# Mutating a nanobody against a DUF4258 protein

The target is a DUF4258 domain-containing protein from Bdellovibrionales: MPIKKVTVIQDVITALEGGALIPSKHALLQMKERNIDLSDVEEAVYRAVREEQKDSLTEQGMDWKYAIRGMNDNGDKDLRLVVVYLDAPKMLLVTAIDKNK

The starting binder is a nanobody (VHH) of 121 residues: EVQLVESGGGTVQPGGSLRLSCEVSGTDFDYVAAGWDRQAPGKQRELVATISAFGFTIYADSVKGRFAISRDKDKNTVYLEMNNLKPEDTAVYYCDVLRAPEESLGLERSWGQGTQVTVSS

Folding the sequences together gives this model.
Amino acid sequence: MPIKKVTVIQDVITALEGGALIPSKHALLQMKERNIDLSDVEEAVYRAVREEQKDSLTEQGMDWKYAIRGMNDNGDKDLRLVVVYLDAPKMLLVTAIDKNK
Amino acid sequence: EVQLVESGGGTVQPGGSLRLSCEVSGTDFDYVAAGWDRQAPGKQRELVATISAFGFTIYADSVKGRFAISRDKDKNTVYLEMNNLKPEDTAVYYCDVLRAPEESLGLERSWGQGTQVTVSS
């Protein structure tokens, strides 16, 4: 079982600000379907807390998918964001869900 | 399938300015990271500037304060404003985009053909 990272929120903030947080095609489709724009995601990251019970392993079982939860600035969207570590400092956003919907 | 078309290169005197453009097609431009690399003869390619899908900008130390990257999502175009140009900025400048392919957790980078920038008197 791979060891879980403990600095996830800070690492996501670092990736976001460093241009290394990349949305997957799947996450982009979810965002379009749910009216989540990139500013909602950014705002949620800065308000995020860990949602560790929603962490899961990738299909290959070699890596963790990490869940974080945060509201946008307007307070109308409560996002679950799921990220995967790639080659440092890059991170992939694989899921974006609005829990208010 | 992804196509990148650079323009705006040329020859300028030291202290001059140029604006590079790169039009991107074949991908959803709103959600890519886009940027510029450069390569001088006999040197390794180096990062110049990147703008993330979220709008964060990153610059190489050698160009910080002189170059500005921006994008126009309506025109699917990324720009590099180059000011106070120096002879050491002479290079071929390549546009690139970075995106996640649908079927993997990896990243995929595409490159343009390059545009020459020459800074000389």

The site takes in much of the target's stretch from Leu16 to Lys32, the helical residues Leu38, Val41, Glu42 and Tyr46, a loop at Thr58, and strand residues including Leu86, Lys90 and Leu92. Numbering runs sequentially along each chain and follows no antibody scheme.

All structures and effects on binding here are computed predictions, not measurements. Each trial mutates the best design so far, called the parent, and is compared with it. The first parent is the starting nanobody, which cannot be placed on the target with confidence.

1. What does Y31W+I58R do to the starting nanobody? It gives a predicted loss. The mutations enlarge an aromatic ring in CDR1, the first binding loop, and put a positive charge in CDR2. Neither design has a reliable pose, so no contacts can explain the difference. The starting sequence remains the parent.

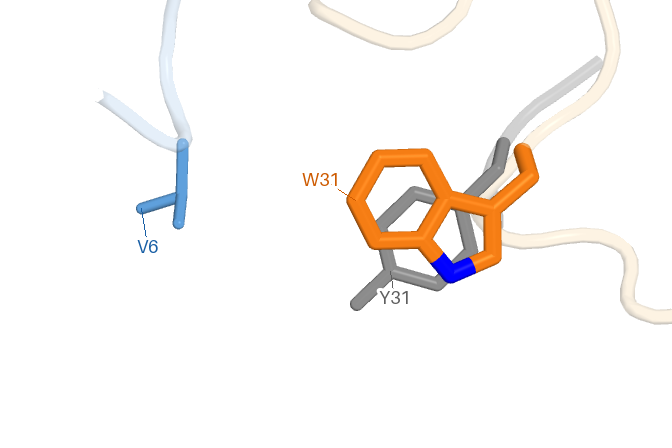
Y31W near target Val6, with the old binder laid onto the new pose, the old side chain in gray, the new one in orange and the target residue in blue. Here and below, any dashes link polar atoms that lie close in one sampled model; the text follows the consensus of the predictions, so the two can differ.

2. How does A53L+E102D fare? The predicted gain is large, and this design becomes the parent. The nanobody now has a defined pose, in which Leu53 of CDR2 rests against target Pro23 and Leu38, while Asp102 of CDR3 forms a salt bridge with target Lys25. Leucine reaches farther than alanine and plausibly suits that nonpolar patch, and aspartate complements the lysine's charge. Because the mutations arrive together, neither can claim the credit alone.

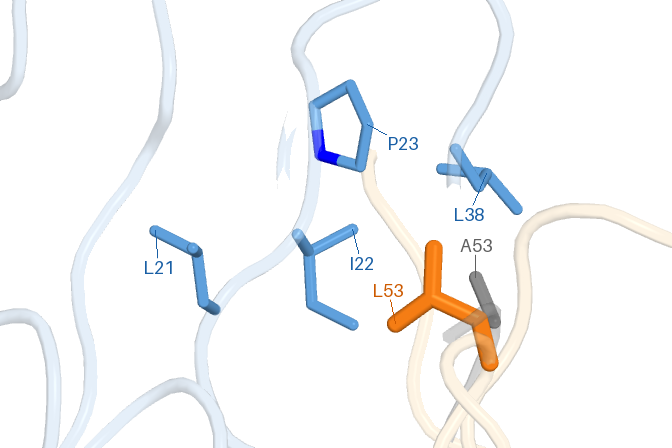
A53L with target Leu21, Ile22, Pro23 and Leu38.

3. What happens with D30Y+F56R? A large predicted loss follows. Binder position 30, in CDR1, only grazes target Leu38 with either side chain. In CDR2, Phe56 lies against target Leu16, Glu17, Glu42 and Tyr46. Arginine keeps those neighbours, adding a salt bridge to Glu42 and a hydrogen bond to Tyr46, and binder Tyr31 picks up target Lys32. These contacts look favorable and do not explain the loss. Partly burying a charge in place of a ring may cost more than the new bonds repay, though D30Y could also contribute.

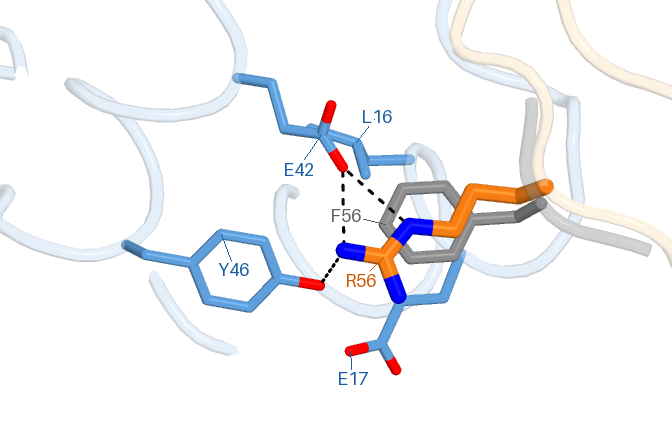
F56R among target Leu16, Glu17, Glu42 and Tyr46.

4. What is the effect of R99Y alone? It brings a predicted gain and is carried forward. This CDR3 position just brushes target Ile22 before and after, so direct contact says little. Elsewhere, however, binder Arg109 no longer sits close to target Lys90. Separating those like charges, along with removing a positive charge from the loop, may ease repulsion from the target.

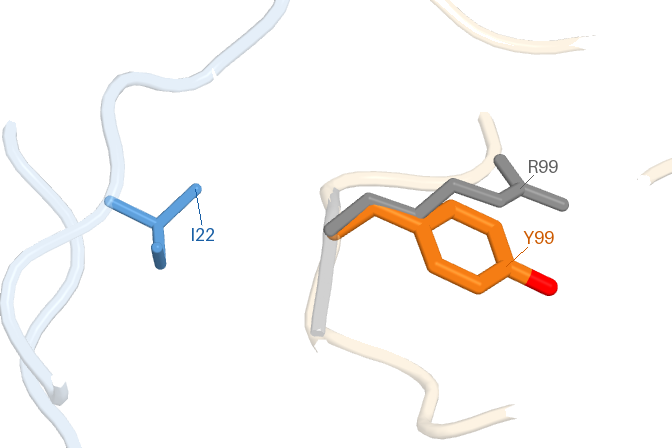
R99Y beside target Ile22.

5. Does L53V+G106I make a difference? Predicted binding is about the same, and the parent stays. The binder's Val53 reaches target Pro23 and Leu38 as leucine did, suggesting that a smaller hydrophobic side chain can serve. In CDR3, Ile106 is no more engaged with target Leu86 and Leu92 than glycine was. Binder Ala33 loses its contact with target Gly19, with no evident net cost.

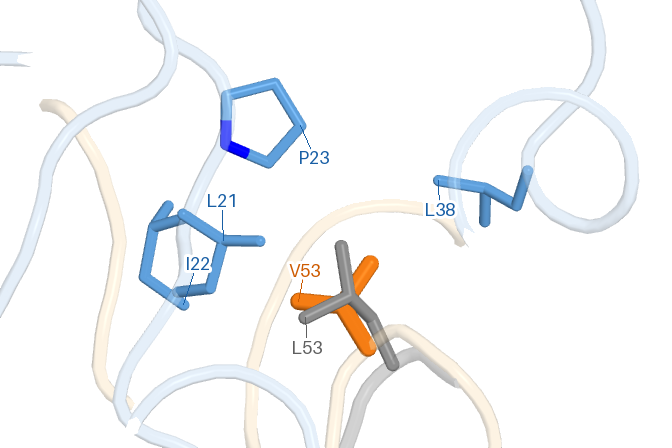
L53V with target Leu21, Ile22, Pro23 and Leu38.

6. What about I58T? It leaves predicted binding essentially unchanged and is not kept. Ile58 in CDR2 leans on target Gly18, whereas the smaller, more polar threonine finds no lasting partner. The isoleucine's contact therefore seems to be worth little.

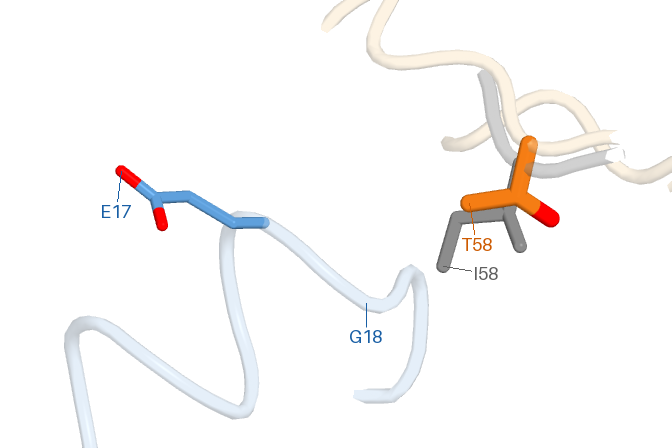
I58T near target Glu17 and Gly18.

7. How does A33S+I58N compare with the parent? It yields a predicted gain, and both mutations are kept. In CDR1, Ser33 preserves alanine's contact with target Gly19 and adds a hydrogen bond to that residue's backbone. In CDR2, Asn58 trades the contact with target Gly18 for a hydrogen bond to the backbone of target Glu17. Short polar side chains appear well matched to the backbone available where this helix gives way to a loop, although the trial cannot separate their contributions.

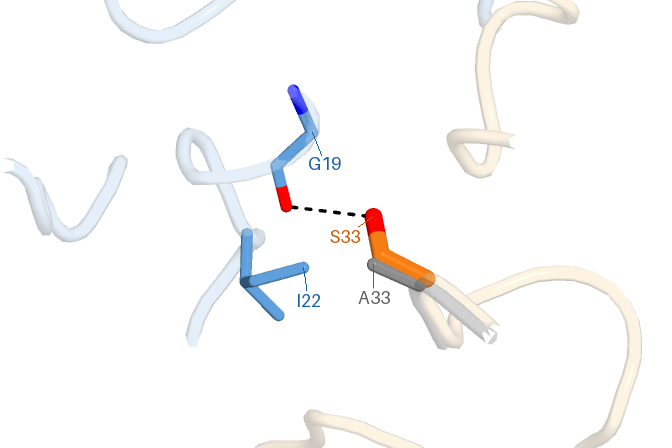
A33S with target Gly19 and Ile22.

8. What comes of E103D? There is no clear predicted change, so the parent stands. Glu103 in CDR3 lies along target Lys25, while the shorter aspartate only skims Lys25 and the neighbouring His26. The negative charge is preserved, and the closer contact apparently adds little.

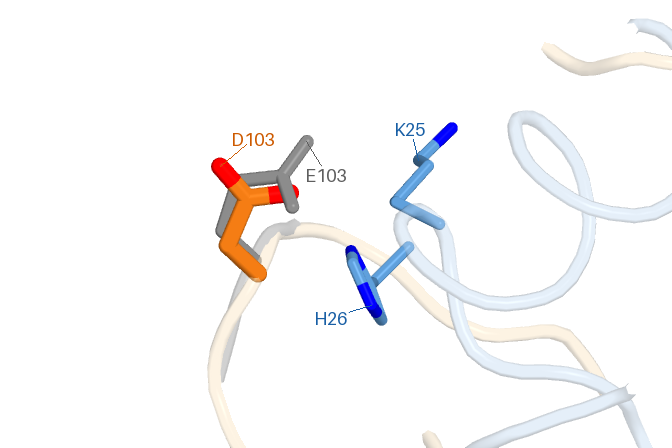
E103D near target Lys25 and His26.

9. Where does L98Q take the design? It leads to a large predicted loss. Glutamine occupies leucine's place in CDR3, against target Ile22 and Lys90, but probably brings its polar amide into a spot better suited to hydrocarbon. The effects also spread: binder Phe56 loses target Tyr46, binder Ser33 and Glu103 lose packing, and binder Arg109 is again close to the like charge of target Lys90. Binder Ser52 gains a contact with target Gly19, and binder Asp102 recovers a salt bridge to target Lys25 that had lapsed, but these evidently do not compensate.

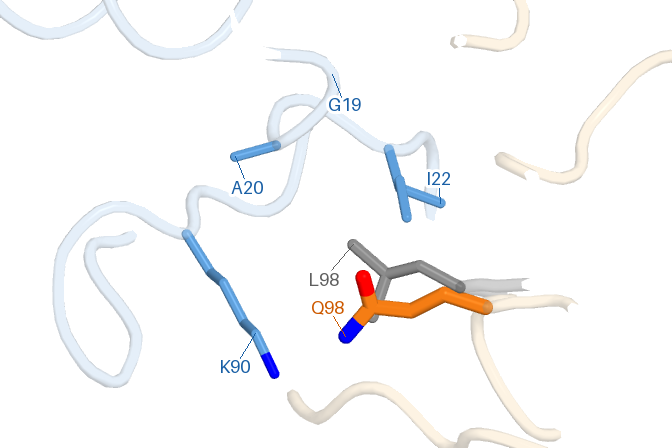
L98Q with target Gly19, Ala20, Ile22 and Lys90.

10. How does the nanobody respond to F54R+F56Y? The result is a large predicted loss. In the parent, Phe54 of CDR2 sits among target Leu16, Leu21, Leu38, Val41 and Glu42, a mostly hydrophobic cluster. Arginine keeps Leu38, reaches target Ser39 and forms a salt bridge with Glu42, but gives up Leu16, Leu21 and Val41. Binder Tyr56 hydrogen bonds to target Glu42 and Tyr46 while also leaving Leu16, and binder Leu53 gains target Ile22. Taken together, the new polar bonds seem a poor exchange for covering the hydrophobic cluster.

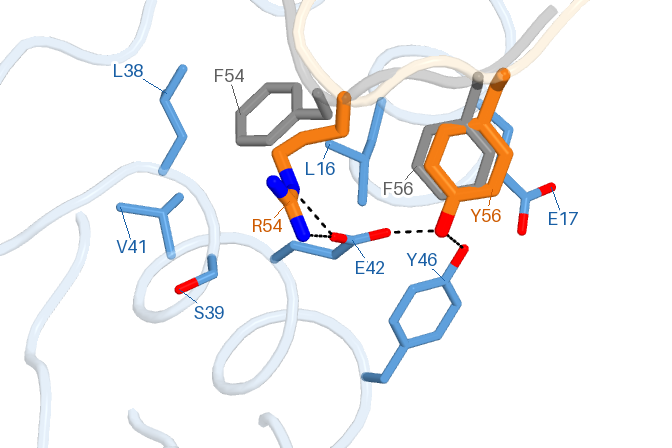
F54R+F56Y with target Leu16, Glu17, Leu38, Ser39, Val41, Glu42 and Tyr46.

11. What does S33Y+F56A do? It causes a large predicted loss, and the nanobody can no longer be placed reliably. Tyrosine may be too bulky for the spot where binder Ser33 meets the backbone of target Gly19. Alanine at binder position 56 removes the ring that covered target Leu16, Glu17, Glu42 and Tyr46. Either could be responsible, and without a trustworthy pose both remain guesses.

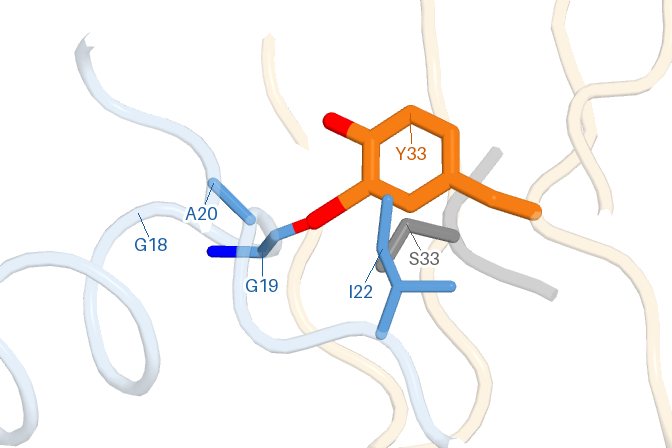
S33Y with target Gly18, Gly19, Ala20 and Ile22.

12. How does D30R+F54I turn out? This pair is a predicted loss. Binder Arg30, like the aspartate before it, hardly reaches target Leu38. Binder Ile54 holds on to target Leu16, Leu38 and Glu42 but misses Leu21 and Val41, so hydrophobicity without phenylalanine's size and shape may be insufficient. Binder Phe56 also slips off target Leu16 and Glu42. The salt bridge from binder Asp28 to target Lys32 disappears too, perhaps disturbed by the new positive charge nearby.

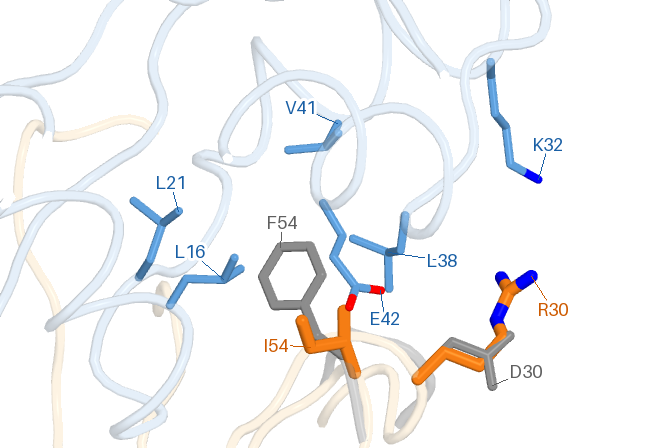
D30R+F54I with target Leu16, Leu21, Lys32, Leu38, Val41 and Glu42.

13. What follows from A100M? The predicted loss is large. Ala100 in CDR3 lightly touches the target stretch from Ile22 to Lys25. Methionine presses more firmly on target Ser24 and Lys25 and extends to Leu92, but binder Leu107 loses its own contact with that leucine. The longer side chain probably crowds a well-placed neighbour, so a light contact need not signal room to grow.

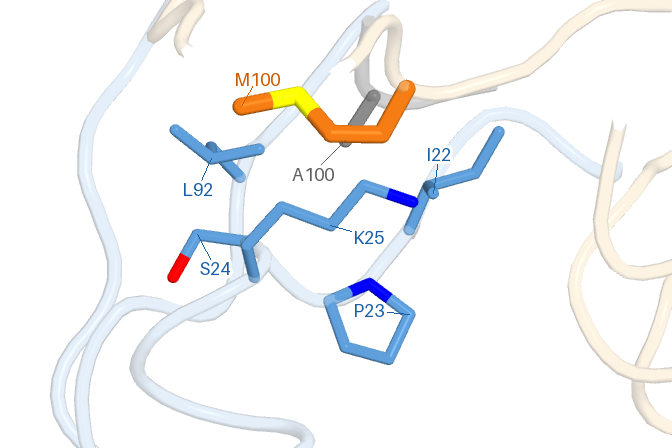
A100M with target Ile22, Pro23, Ser24, Lys25 and Leu92.

14. And L98S+G106T? Here the design takes a large predicted loss. Binder Ser98 gives up leucine's contacts with target Ile22 and Lys90, and binder Thr106 has no stable partner. The pose shifts: binder Phe54 gains target Pro23, and binder Asn58 hydrogen bonds to the backbone of target Gly18. Meanwhile, CDR1 loses the Asp28 salt bridge, the Ser33 hydrogen bond and Tyr31's contact with target Leu38. G106T may share the blame, but the result agrees with L98Q in suggesting that position 98 needs a hydrophobic side chain.

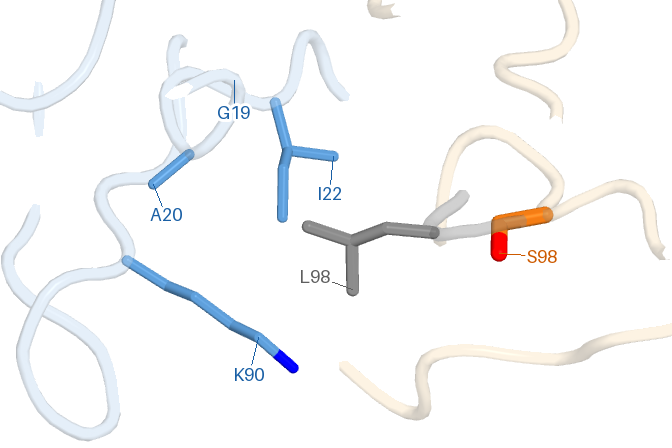
L98S with target Gly19, Ala20, Ile22 and Lys90.

15. What is the outcome of G106R+R109Y? Predicted binding stays about level, and the pair is not adopted. In CDR3, Arg106 remains at the fringe of target Leu86 and Leu92. Binder Tyr109 settles against target Lys90, whereas the parent's arginine has no steady contact. That addition may be too peripheral to matter, or the two mutations may offset each other.

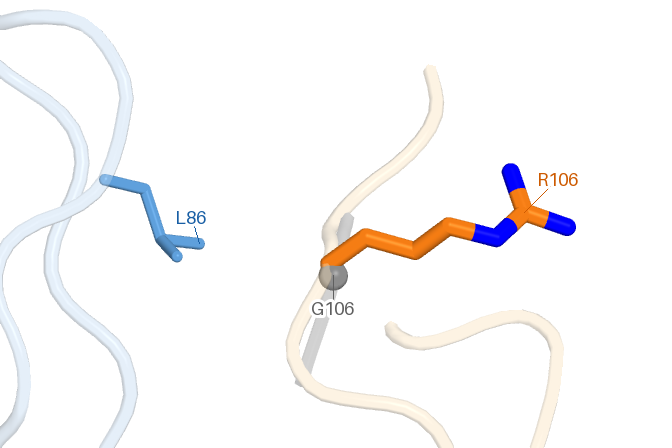
G106R near target Leu86.

16. How does F54H+L107K perform? It produces a large predicted loss and leaves no dependable pose. Histidine is smaller and more polar than the binder's Phe54, while lysine puts a charge where Leu107 of CDR3 nestled among target Ile22, Leu86, Lys90 and Leu92. Weakening two hydrophobic contact regions at once is a plausible cause, possibly compounded by repulsion from Lys90, but the share of each mutation is unknown.

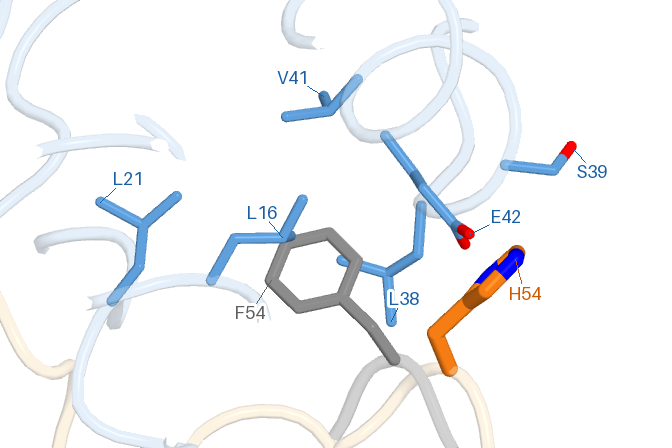
F54H, with the variant laid onto the parent's pose, among target Leu16, Leu21, Leu38, Ser39, Val41 and Glu42.

The best design overall comes from trial 7 and carries A33S+A53L+I58N+R99Y+E102D. It shows a large predicted gain over the start, and its modelled interface is confident.

Its sequence is: EVQLVESGGGTVQPGGSLRLSCEVSGTDFDYVSAGWDRQAPGKQRELVATISLFGFTNYADSVKGRFAISRDKDKNTVYLEMNNLKPEDTAVYYCDVLYAPDESLGLERSWGQGTQVTVSS

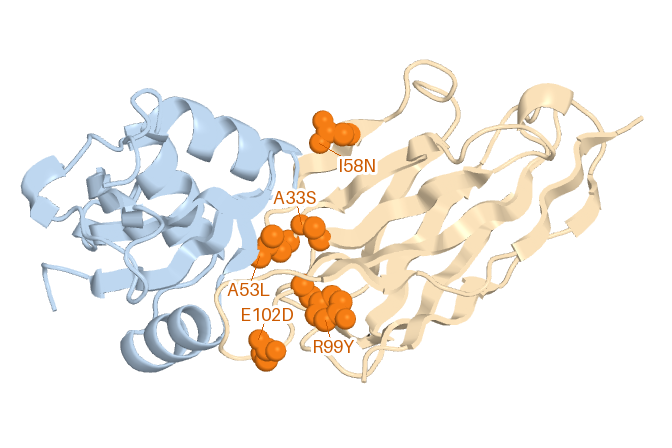
The final complex, with the target in pale blue, the binder in pale orange and the side chains that differ from the start as orange spheres.

What does this target want from a binder? Above all, the predictions favor hydrophobic coverage of two regions. In CDR2, Phe54 and Phe56 cover the largely helical surface around target Leu16, Leu38, Val41 and Tyr46, helped by leucine or valine at binder position 53 against target Pro23. In CDR3, Leu98 and Leu107 meet target Ile22 and Lys90, and Leu107 joins binder Leu105 on target Leu92. The case for Leu98 is the most direct, since one mutation there is enough for a large predicted loss.

Around those regions, the predictions favor the binder's Ser33 and Asn58 as a pair of short hydrogen-bonding side chains facing the target backbone at Gly19 and Glu17, and tyrosine over arginine at binder position 99. The best model also sets binder Tyr31 against target Leu28 and Leu38, and places binder acids by target lysines: Asp28 with Lys32, and Glu103 with Lys25, where aspartate does about as well.

The predictions argue against polar side chains at binder position 98, a long one like methionine at 100, and probably bulk at 33 or positive charge close to target Lys90. Every variant that replaces the binder's Phe54 or Phe56 is a predicted loss, though each carries two mutations. Even where such a variant gains a salt bridge or hydrogen bond to target Glu42, the predictions favor the design that keeps both phenylalanines.